# A helical minibinder on the Rieske domain of putrescine 2-hydroxylase

The surface covered by this binder lies on the Rieske domain of putrescine 2-hydroxylase from *Bordetella bronchiseptica*. It combines strands bearing aromatic and aliphatic side chains with a short helix, loops and several charged groups.

Target sequence: LYVGHQKLVPELGDWRTLVQEDGGRALVRNQRGVELVSNVCRHRQALMLGGEAGNVSGNANTRGSLKDTGGNIVCPLHRWTYNDRGELLGAPQFDATPCMNLQRFRLRDCHGLLFE

Starting binder, 64 residues: SRRILRRYSREFRRVARALKRRKPRIARRVLARIERQLERATDRRKIELLADLAESFEIVLAEN

Modelled complex:
Amino acid sequence: LYVGHQKLVPELGDWRTLVQEDGGRALVRNQRGVELVSNVCRHRQALMLGGEAGNVSGNANTRGSLKDTGGNIVCPLHRWTYNDRGELLGAPQFDATPCMNLQRFRLRDCHGLLFE
Amino acid sequence: SRRILRRYSREFRRVARALKRRKPRIARRVLARIERQLERATDRRKIELLADLAESFEIVLAEN
């Protein structure tokens, strides 16, 4: 399925949620390129990119930059923090960080068009 | 809405194949078809999906 174009996320840290999935996954540009990652926090299943605390159902924003959150994906509910590859960096409610990374999905790139 | 996504995925695959074959006239023809379908959309969720696709369409058009 077509999921977007490379230039929808032109700069490091840019992200774009997939509207067809109500923001359940997002394109994120990191140092490896553009990756498709889950946008559902592993803790309480809140939408993180484009989400707001107390509003888990809306697509308020479909794009933005991780520069606003220090290069990280931060859950608005309990501040679970993932890097730009979806790896869990911190879970403030736990003494040791659990192994609960965001799922990443394979993409094919054909002339800047991205397909999964 | 899943049918709409599959239809546009096929159209964008046709664009990608035409660009790989260095046939920009075919790519533009398929893009023109997509544009006409976008202009007819009336459903709000469909309009949001098609606005995302329209941005991709404009990028591909500007590059070719």
């Amino acid at each position: 399925l077509y999921v977007g174009h490379q230039k929808l996320v032109p700069e490091l840290g840019d992200w774009r949620t997939l509207v067809q999935e109500d923001g359940g996954r997002a394109l994120v540009r990191n140092q490896r390129g553009v990756e498709l990652v889950s946008n559902v926090c592993r803790h309480r299943q809140a939408l993180m990119l484009g989400g707001e605390a107390g509003n888990v159902s809306g697509n308020a924003n479909t794009r933005g930059s991780l520069k606003d959150t220090g290069g990280n994906i931060v859950c608005p509910l309990h501040r679970w923090t993932y890097n730009d590859r979806g790896e869990l960096l911190g879970a403030p409610q736990f003494d040791a960080t659990p192994c609960m990374n965001l799922q990443r999905f394979r993409l094919r790139d054909c002339h800047g068009l991205l397909f999964e | 809405s899943r049918r709409i996504l599959r239809r546009y995925s096929r159209e964008f695959r046709r664009v990608a194949r035409a660009l790989k074959r260095r046939k920009p006239r075919i790519a533009r023809r398929v893009l023109a078809r997509i544009e006409r379908q976008l202009e007819r959309a009336t459903d709000r969720r469909k309009i949001e999906l098609l606005a995302d696709l329209a941005e991709s369409f404009e990028i591909v058009l500007a590059e070719n």

In the starting model, the binder's first helix lay against target Leu1, Tyr2, Leu113 and Phe115. Its third helix also met target Tyr2, and formed salt bridges with target Arg16, Asp22 and Arg63.

All structures were computed, and changes in binding were judged by prediction rather than by experiment. Each mutant was built from the best design up to that point, called the reference, and compared with it.

## The second helix and the aromatic patch

Arg33→Glu was predicted to be neutral, and the starting design remained the reference. Neither side chain made lasting contact with the target from this second-helix position, which probably explains why the charge reversal was tolerated.

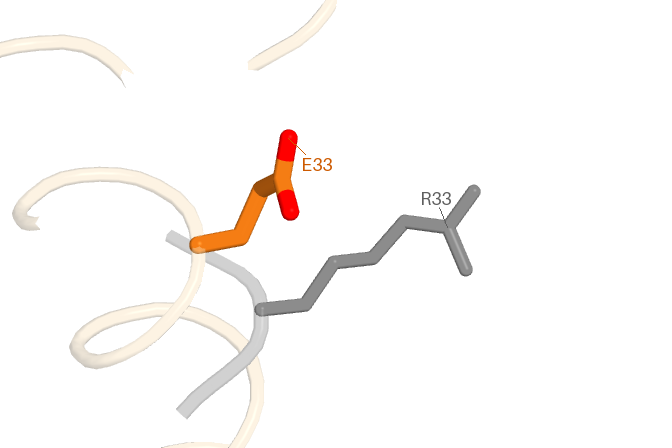
Arg33→Glu, with no target residue near enough to draw; close-ups show the old side chain in gray, the new in orange and target residues in blue. Only one of the repeated predictions is pictured each time, with dashes for its possible hydrogen bonds; the discussion ignores those that don't recur across predictions.

Phe12→Leu + Arg45→Lys was predicted to bind much more tightly and became the reference. In the first helix, Phe12 had rested on target Tyr2, Leu113 and Phe115; leucine kept the two aromatic partners. In the third, Lys45 preserved the salt bridge to target Asp22, while binder Val60 lost touch with target Leu113. Smaller side chains may have let the helices settle better, but the contacts did not explain the gain, and neither replacement was tested alone.

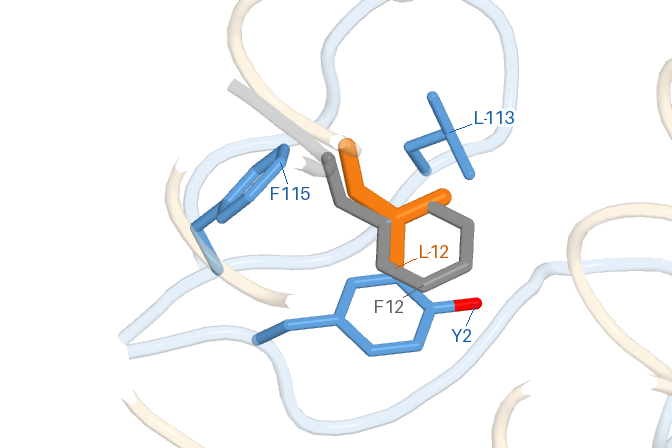
Phe12→Leu beside target Tyr2, Leu113 and Phe115.

## The first helix and the C-terminal loop

Arg6→Glu + Glu63→Pro scored level with the reference and was not kept. Glu6 leaned on target Leu1, which the arginine had only grazed, while Pro63 gave up the loop's packing and salt bridge with target Lys7. Binder Asp52 and Val60 gained contact with target Val19 and Leu113, respectively, so gains and losses may have cancelled.

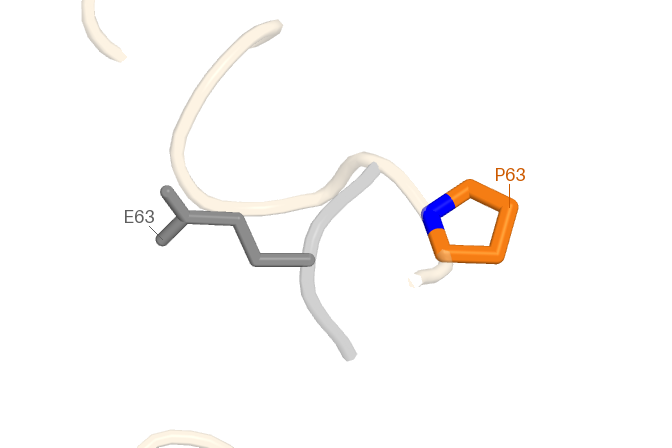
Glu63→Pro, with the old binder laid onto the new pose and no target residue near enough to draw.

Arg3→Lys + Arg13→Gln was predicted to be beneficial, and both replacements were carried forward. Position 3 stayed clear of the target, Gln13 lay against target Phe115 as the arginine had, and binder Asp52 gained contact with target Val19. Shedding a positive charge near target Arg108 may have helped, although the two replacements were not separated.

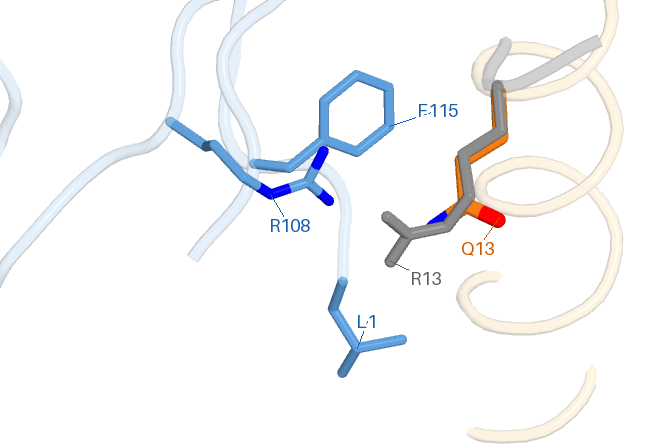
Arg13→Gln with target Leu1, Arg108 and Phe115.

## The third helix and its ends

With Glu48→Tyr, the modelled interface deteriorated sharply, and the mutant was dropped. Glu48, early in the third helix, had only brushed target Val19, whereas the tyrosine reached target Gly58. The added contact brought no advantage, perhaps because a bulky ring fitted this edge poorly.

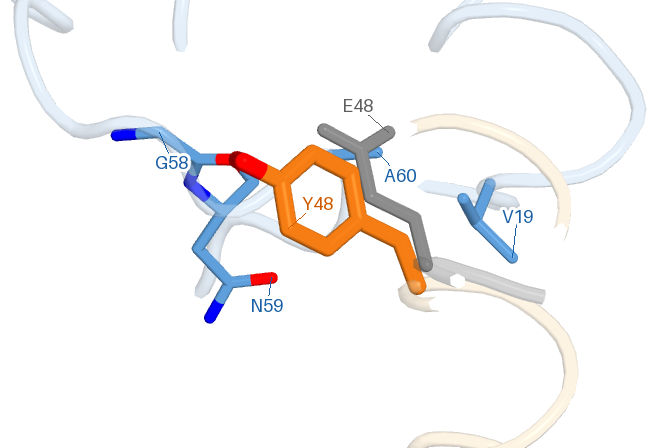
Glu48→Tyr among target Val19, Gly58, Asn59 and Ala60.

Glu63→Trp was predicted to bind more weakly and was also discarded. Tryptophan still lay against target Lys7 but could not form the glutamate's salt bridge. Given the neutral result of the Pro63 mutant, that bridge seemed useful but not indispensable.

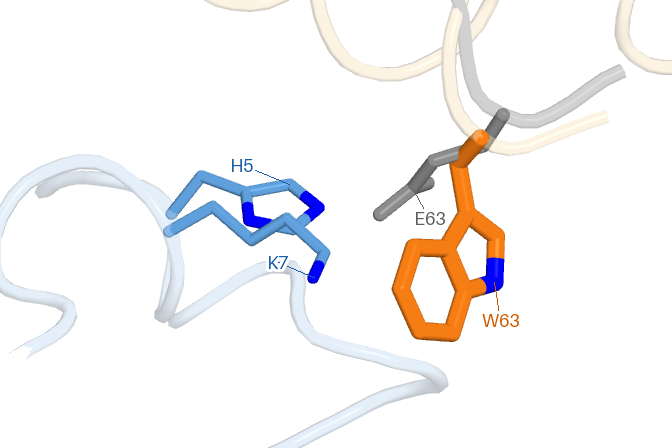
Glu63→Trp beside target His5 and Lys7.

Arg29→Glu + Glu48→Tyr scored below the reference, which was retained. Position 29, in the second helix, had no stable partner before or after. Tyr48 exchanged the glutamate's faint contact with target Val19 for packing on target Val56, Gly58 and Asn59, with a hydrogen bond to the Gly58 backbone. The setback was smaller than with Tyr48 alone, suggesting that Glu29 softened it.

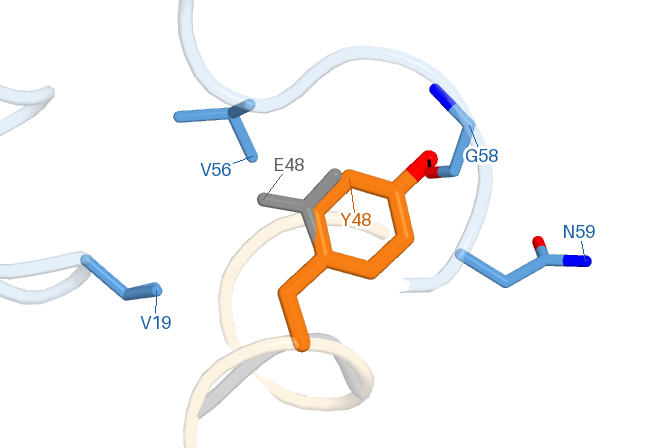
Glu48→Tyr with target Val19, Val56, Gly58 and Asn59.

Leu49→Met + Glu55→Asp was predicted to bind far worse and was rejected. Met49 settled against target Gln20, which the leucine had scarcely reached. Asp55 kept the salt bridges to target Arg16 and Arg63 but lost the glutamate's packing on target Leu8, and binder Asp52 left target Val19. Aspartate is one methylene shorter and favors helices less, so preserving the charge may not have been enough, though Met49 could share the blame.

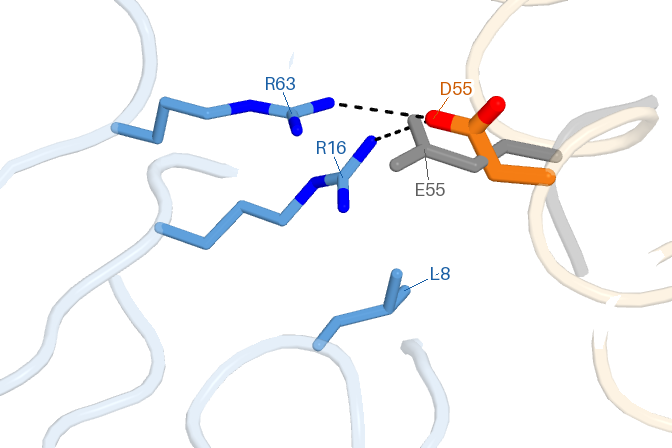
Glu55→Asp with target Leu8, Arg16 and Arg63.

## Positions across the three helices

Leu12→Tyr + Glu55→Ile was predicted to be strongly deleterious and was set aside. The binder could no longer be placed reliably, so new contacts could not be read. Isoleucine cannot pair with target Arg16 and Arg63 as Glu55 had, and tyrosine may have crowded the space Leu12 filled beside target Tyr2 and Phe115.

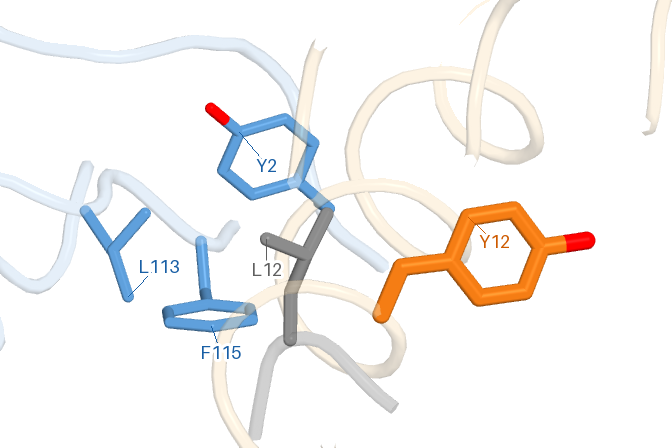
Leu12→Tyr laid onto the earlier design's pose, with target Tyr2, Leu113 and Phe115.

Arg33→Glu, now made in the current reference, was again predicted to be neutral and was not adopted. As before, neither residue engaged the target consistently.

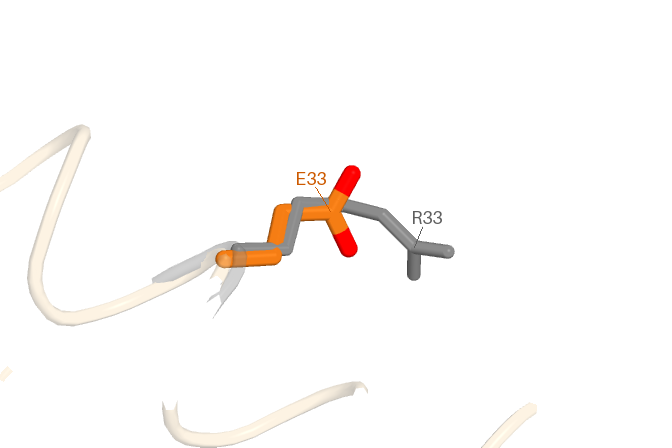
Arg33→Glu, with no target residue within drawing range.

Ser9→Leu + Ala16→Glu scored far below the reference and was abandoned. Its position on the target was uncertain. Ser9 had nestled against target Leu1 and Tyr2 and hydrogen-bonded to the Tyr2 backbone, which a leucine side chain cannot do. Ala16 had skimmed target Cys110, His111, Leu113 and Phe115, a largely nonpolar patch that might accommodate a carboxylate poorly.

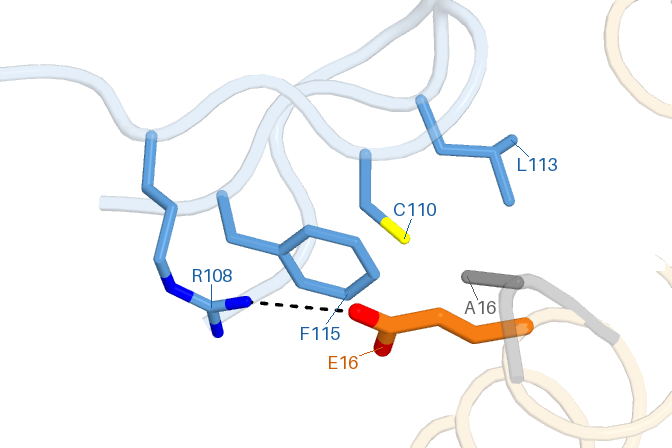
Ala16→Glu with target Arg108, Cys110, Leu113 and Phe115.

Ser9→Thr + Lys45→Leu was predicted to bind much more weakly, leaving the reference unchanged. Thr9 kept the serine's packing and hydrogen bond and added target Phe115, while binder Leu12 gained target Leu113. Leu45 traded the salt bridge with target Asp22 for contact with target Val19, which binder Asp52 lost. The missing ion pair was a plausible cause, but threonine's extra methyl group could not be excluded.

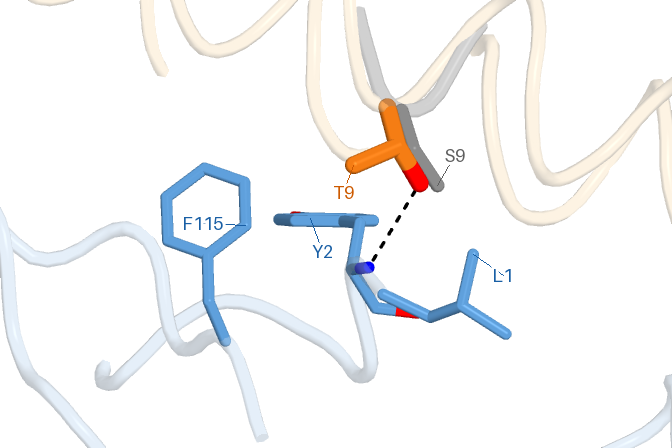
Ser9→Thr against target Leu1, Tyr2 and Phe115.

## The second helix and the charged rim

With Arg29→Glu alone, the modelled interface improved, and this mutant became the reference. Arg29 had had no regular partner, but Glu29 lay against target Cys110 in a shifted pose. Binder Ile26 now met target His111, and binder Val30 met target Cys110 and Leu113. In the first helix, Leu5 left target Gln20, and Ser9 lost target Leu1 and its hydrogen bond to target Tyr2. The charge reversal may have eased the approach of the arginine-rich second helix to the region around target Arg108.

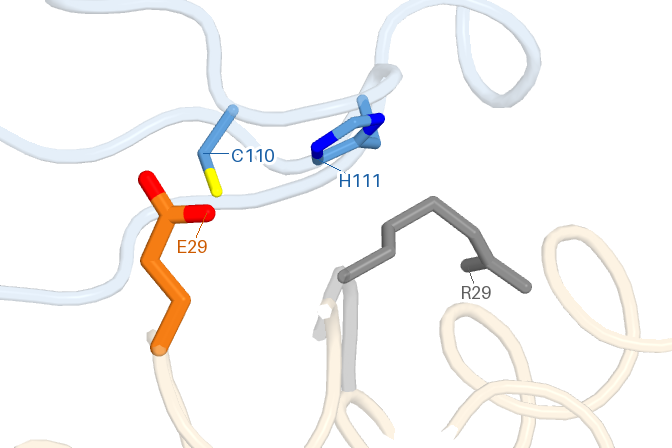
Arg29→Glu near target Cys110 and His111, with the old binder laid onto the new pose.

Arg33→Phe + Glu48→Phe was predicted to be highly deleterious and was not retained. No dependable binding arrangement emerged. In the shifted reference, Arg33 rested on target Phe115 and Glu48 on target Val19, each near a like charge, target Arg108 and Asp22 respectively. Removing those apparent repulsions did not pay off, possibly because the rings were too bulky, as both Tyr48 mutants had suggested for that site.

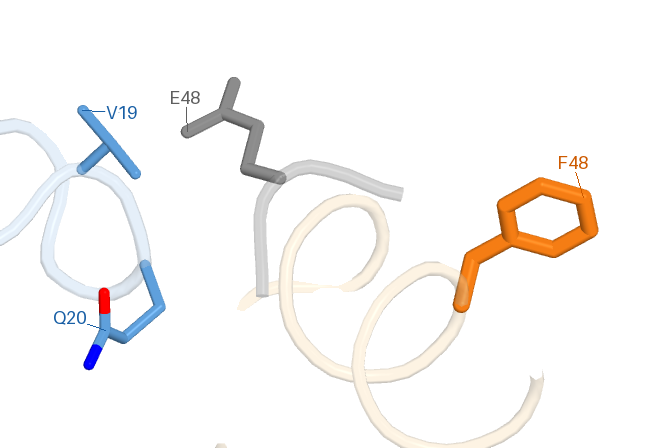
Glu48→Phe laid onto the earlier design's pose, beside target Val19 and Gln20.

Arg33→Met + Glu55→Asp scored far below the reference and was dropped. Here too the placement was unreliable. Methionine removed the charge near target Arg108, while aspartate shortened the side chain that had spanned target Leu8, Arg16 and Arg63. Every mutant altered at position 55 had fared badly, which implicated it, although each carried a second replacement.

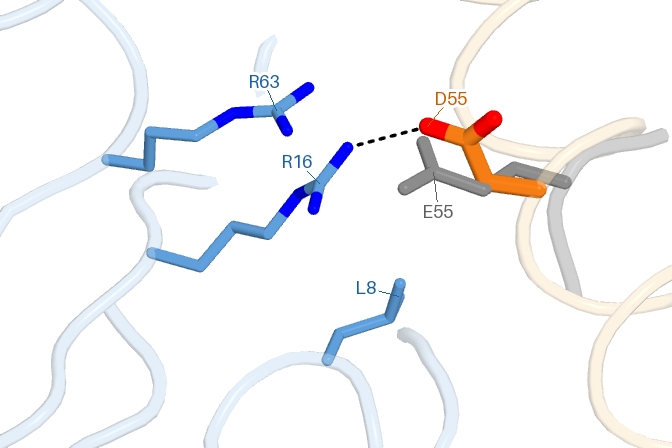
Glu55→Asp near target Leu8, Arg16 and Arg63.

Glu63→Arg was predicted to bind far more weakly and was rejected. The salt bridge with target Lys7 disappeared, and the arginine found no lasting partner. The binder slipped back toward its earlier pose: its Leu5 and Ser9 recovered their contacts, its Ile26 left target His111, and its Glu29 and Val30 left target Cys110. Unlike uncharged proline or tryptophan, arginine may have been repelled by the target's lysine.

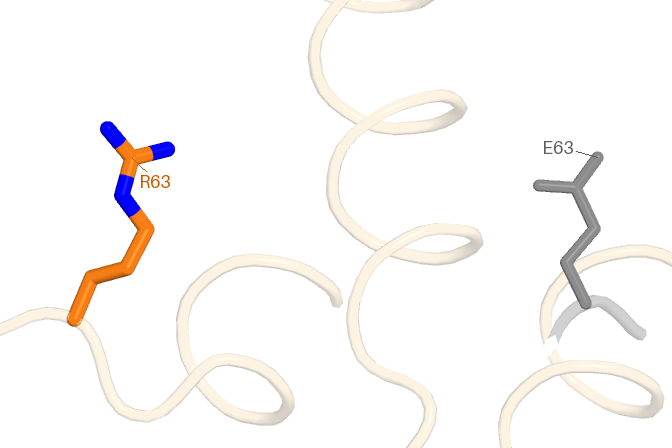
Glu63→Arg, with the old binder laid onto the new pose and no target residue close enough to draw.

## The complete interface

The best design carried Arg3→Lys + Phe12→Leu + Arg13→Gln + Arg29→Glu + Arg45→Lys. It was predicted to bind much more tightly than the starting design, through a confidently modelled interface formed mainly by the second and third helices.

Final binder: SRKILRRYSRELQRVARALKRRKPRIAREVLARIERQLERATDRKKIELLADLAESFEIVLAEN

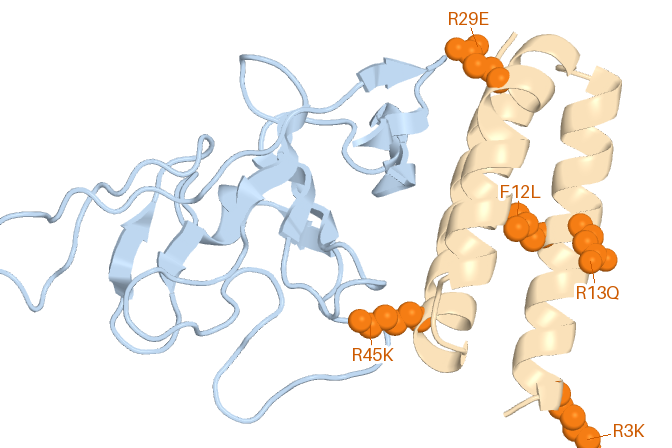
The final complex, with the target pale blue, the binder pale orange and side chains differing from the start as orange spheres.

The predictions favored nonpolar cover for the target's strands and the adjoining loop. Binder Ile26, Val30, Ile34, Phe57 and Val60 together covered target Cys110, His111, Leu113 and Phe115, with Glu29 preferred over arginine at the edge. Target Tyr2 took both packing and hydrogen bonds: binder Leu49 and Leu53 supplied nonpolar contact, Asp52 and Ser56 hydrogen-bonded to it, and Gln37 bonded to its backbone. Binder Ile59 lay against target His5, Lys7 and Leu8.

Around this core, the models favored complementary charges with sufficient reach. Binder Glu55 paired with target Arg16 and Arg63 while touching target Leu8, and binder Asp52 also paired with target Arg16. Binder Glu63 faced target Lys7. Target Asp22 had a basic partner, first binder position 45 and finally Arg44.

The predictions argued against an aromatic ring at binder position 48 and against tryptophan or, especially, arginine at 63. Less certainly, because the replacements came in pairs, they disfavored shortening or neutralizing Glu55, making position 45 nonpolar, and enlarging Ser9 or Ala16 while the first helix faced the target.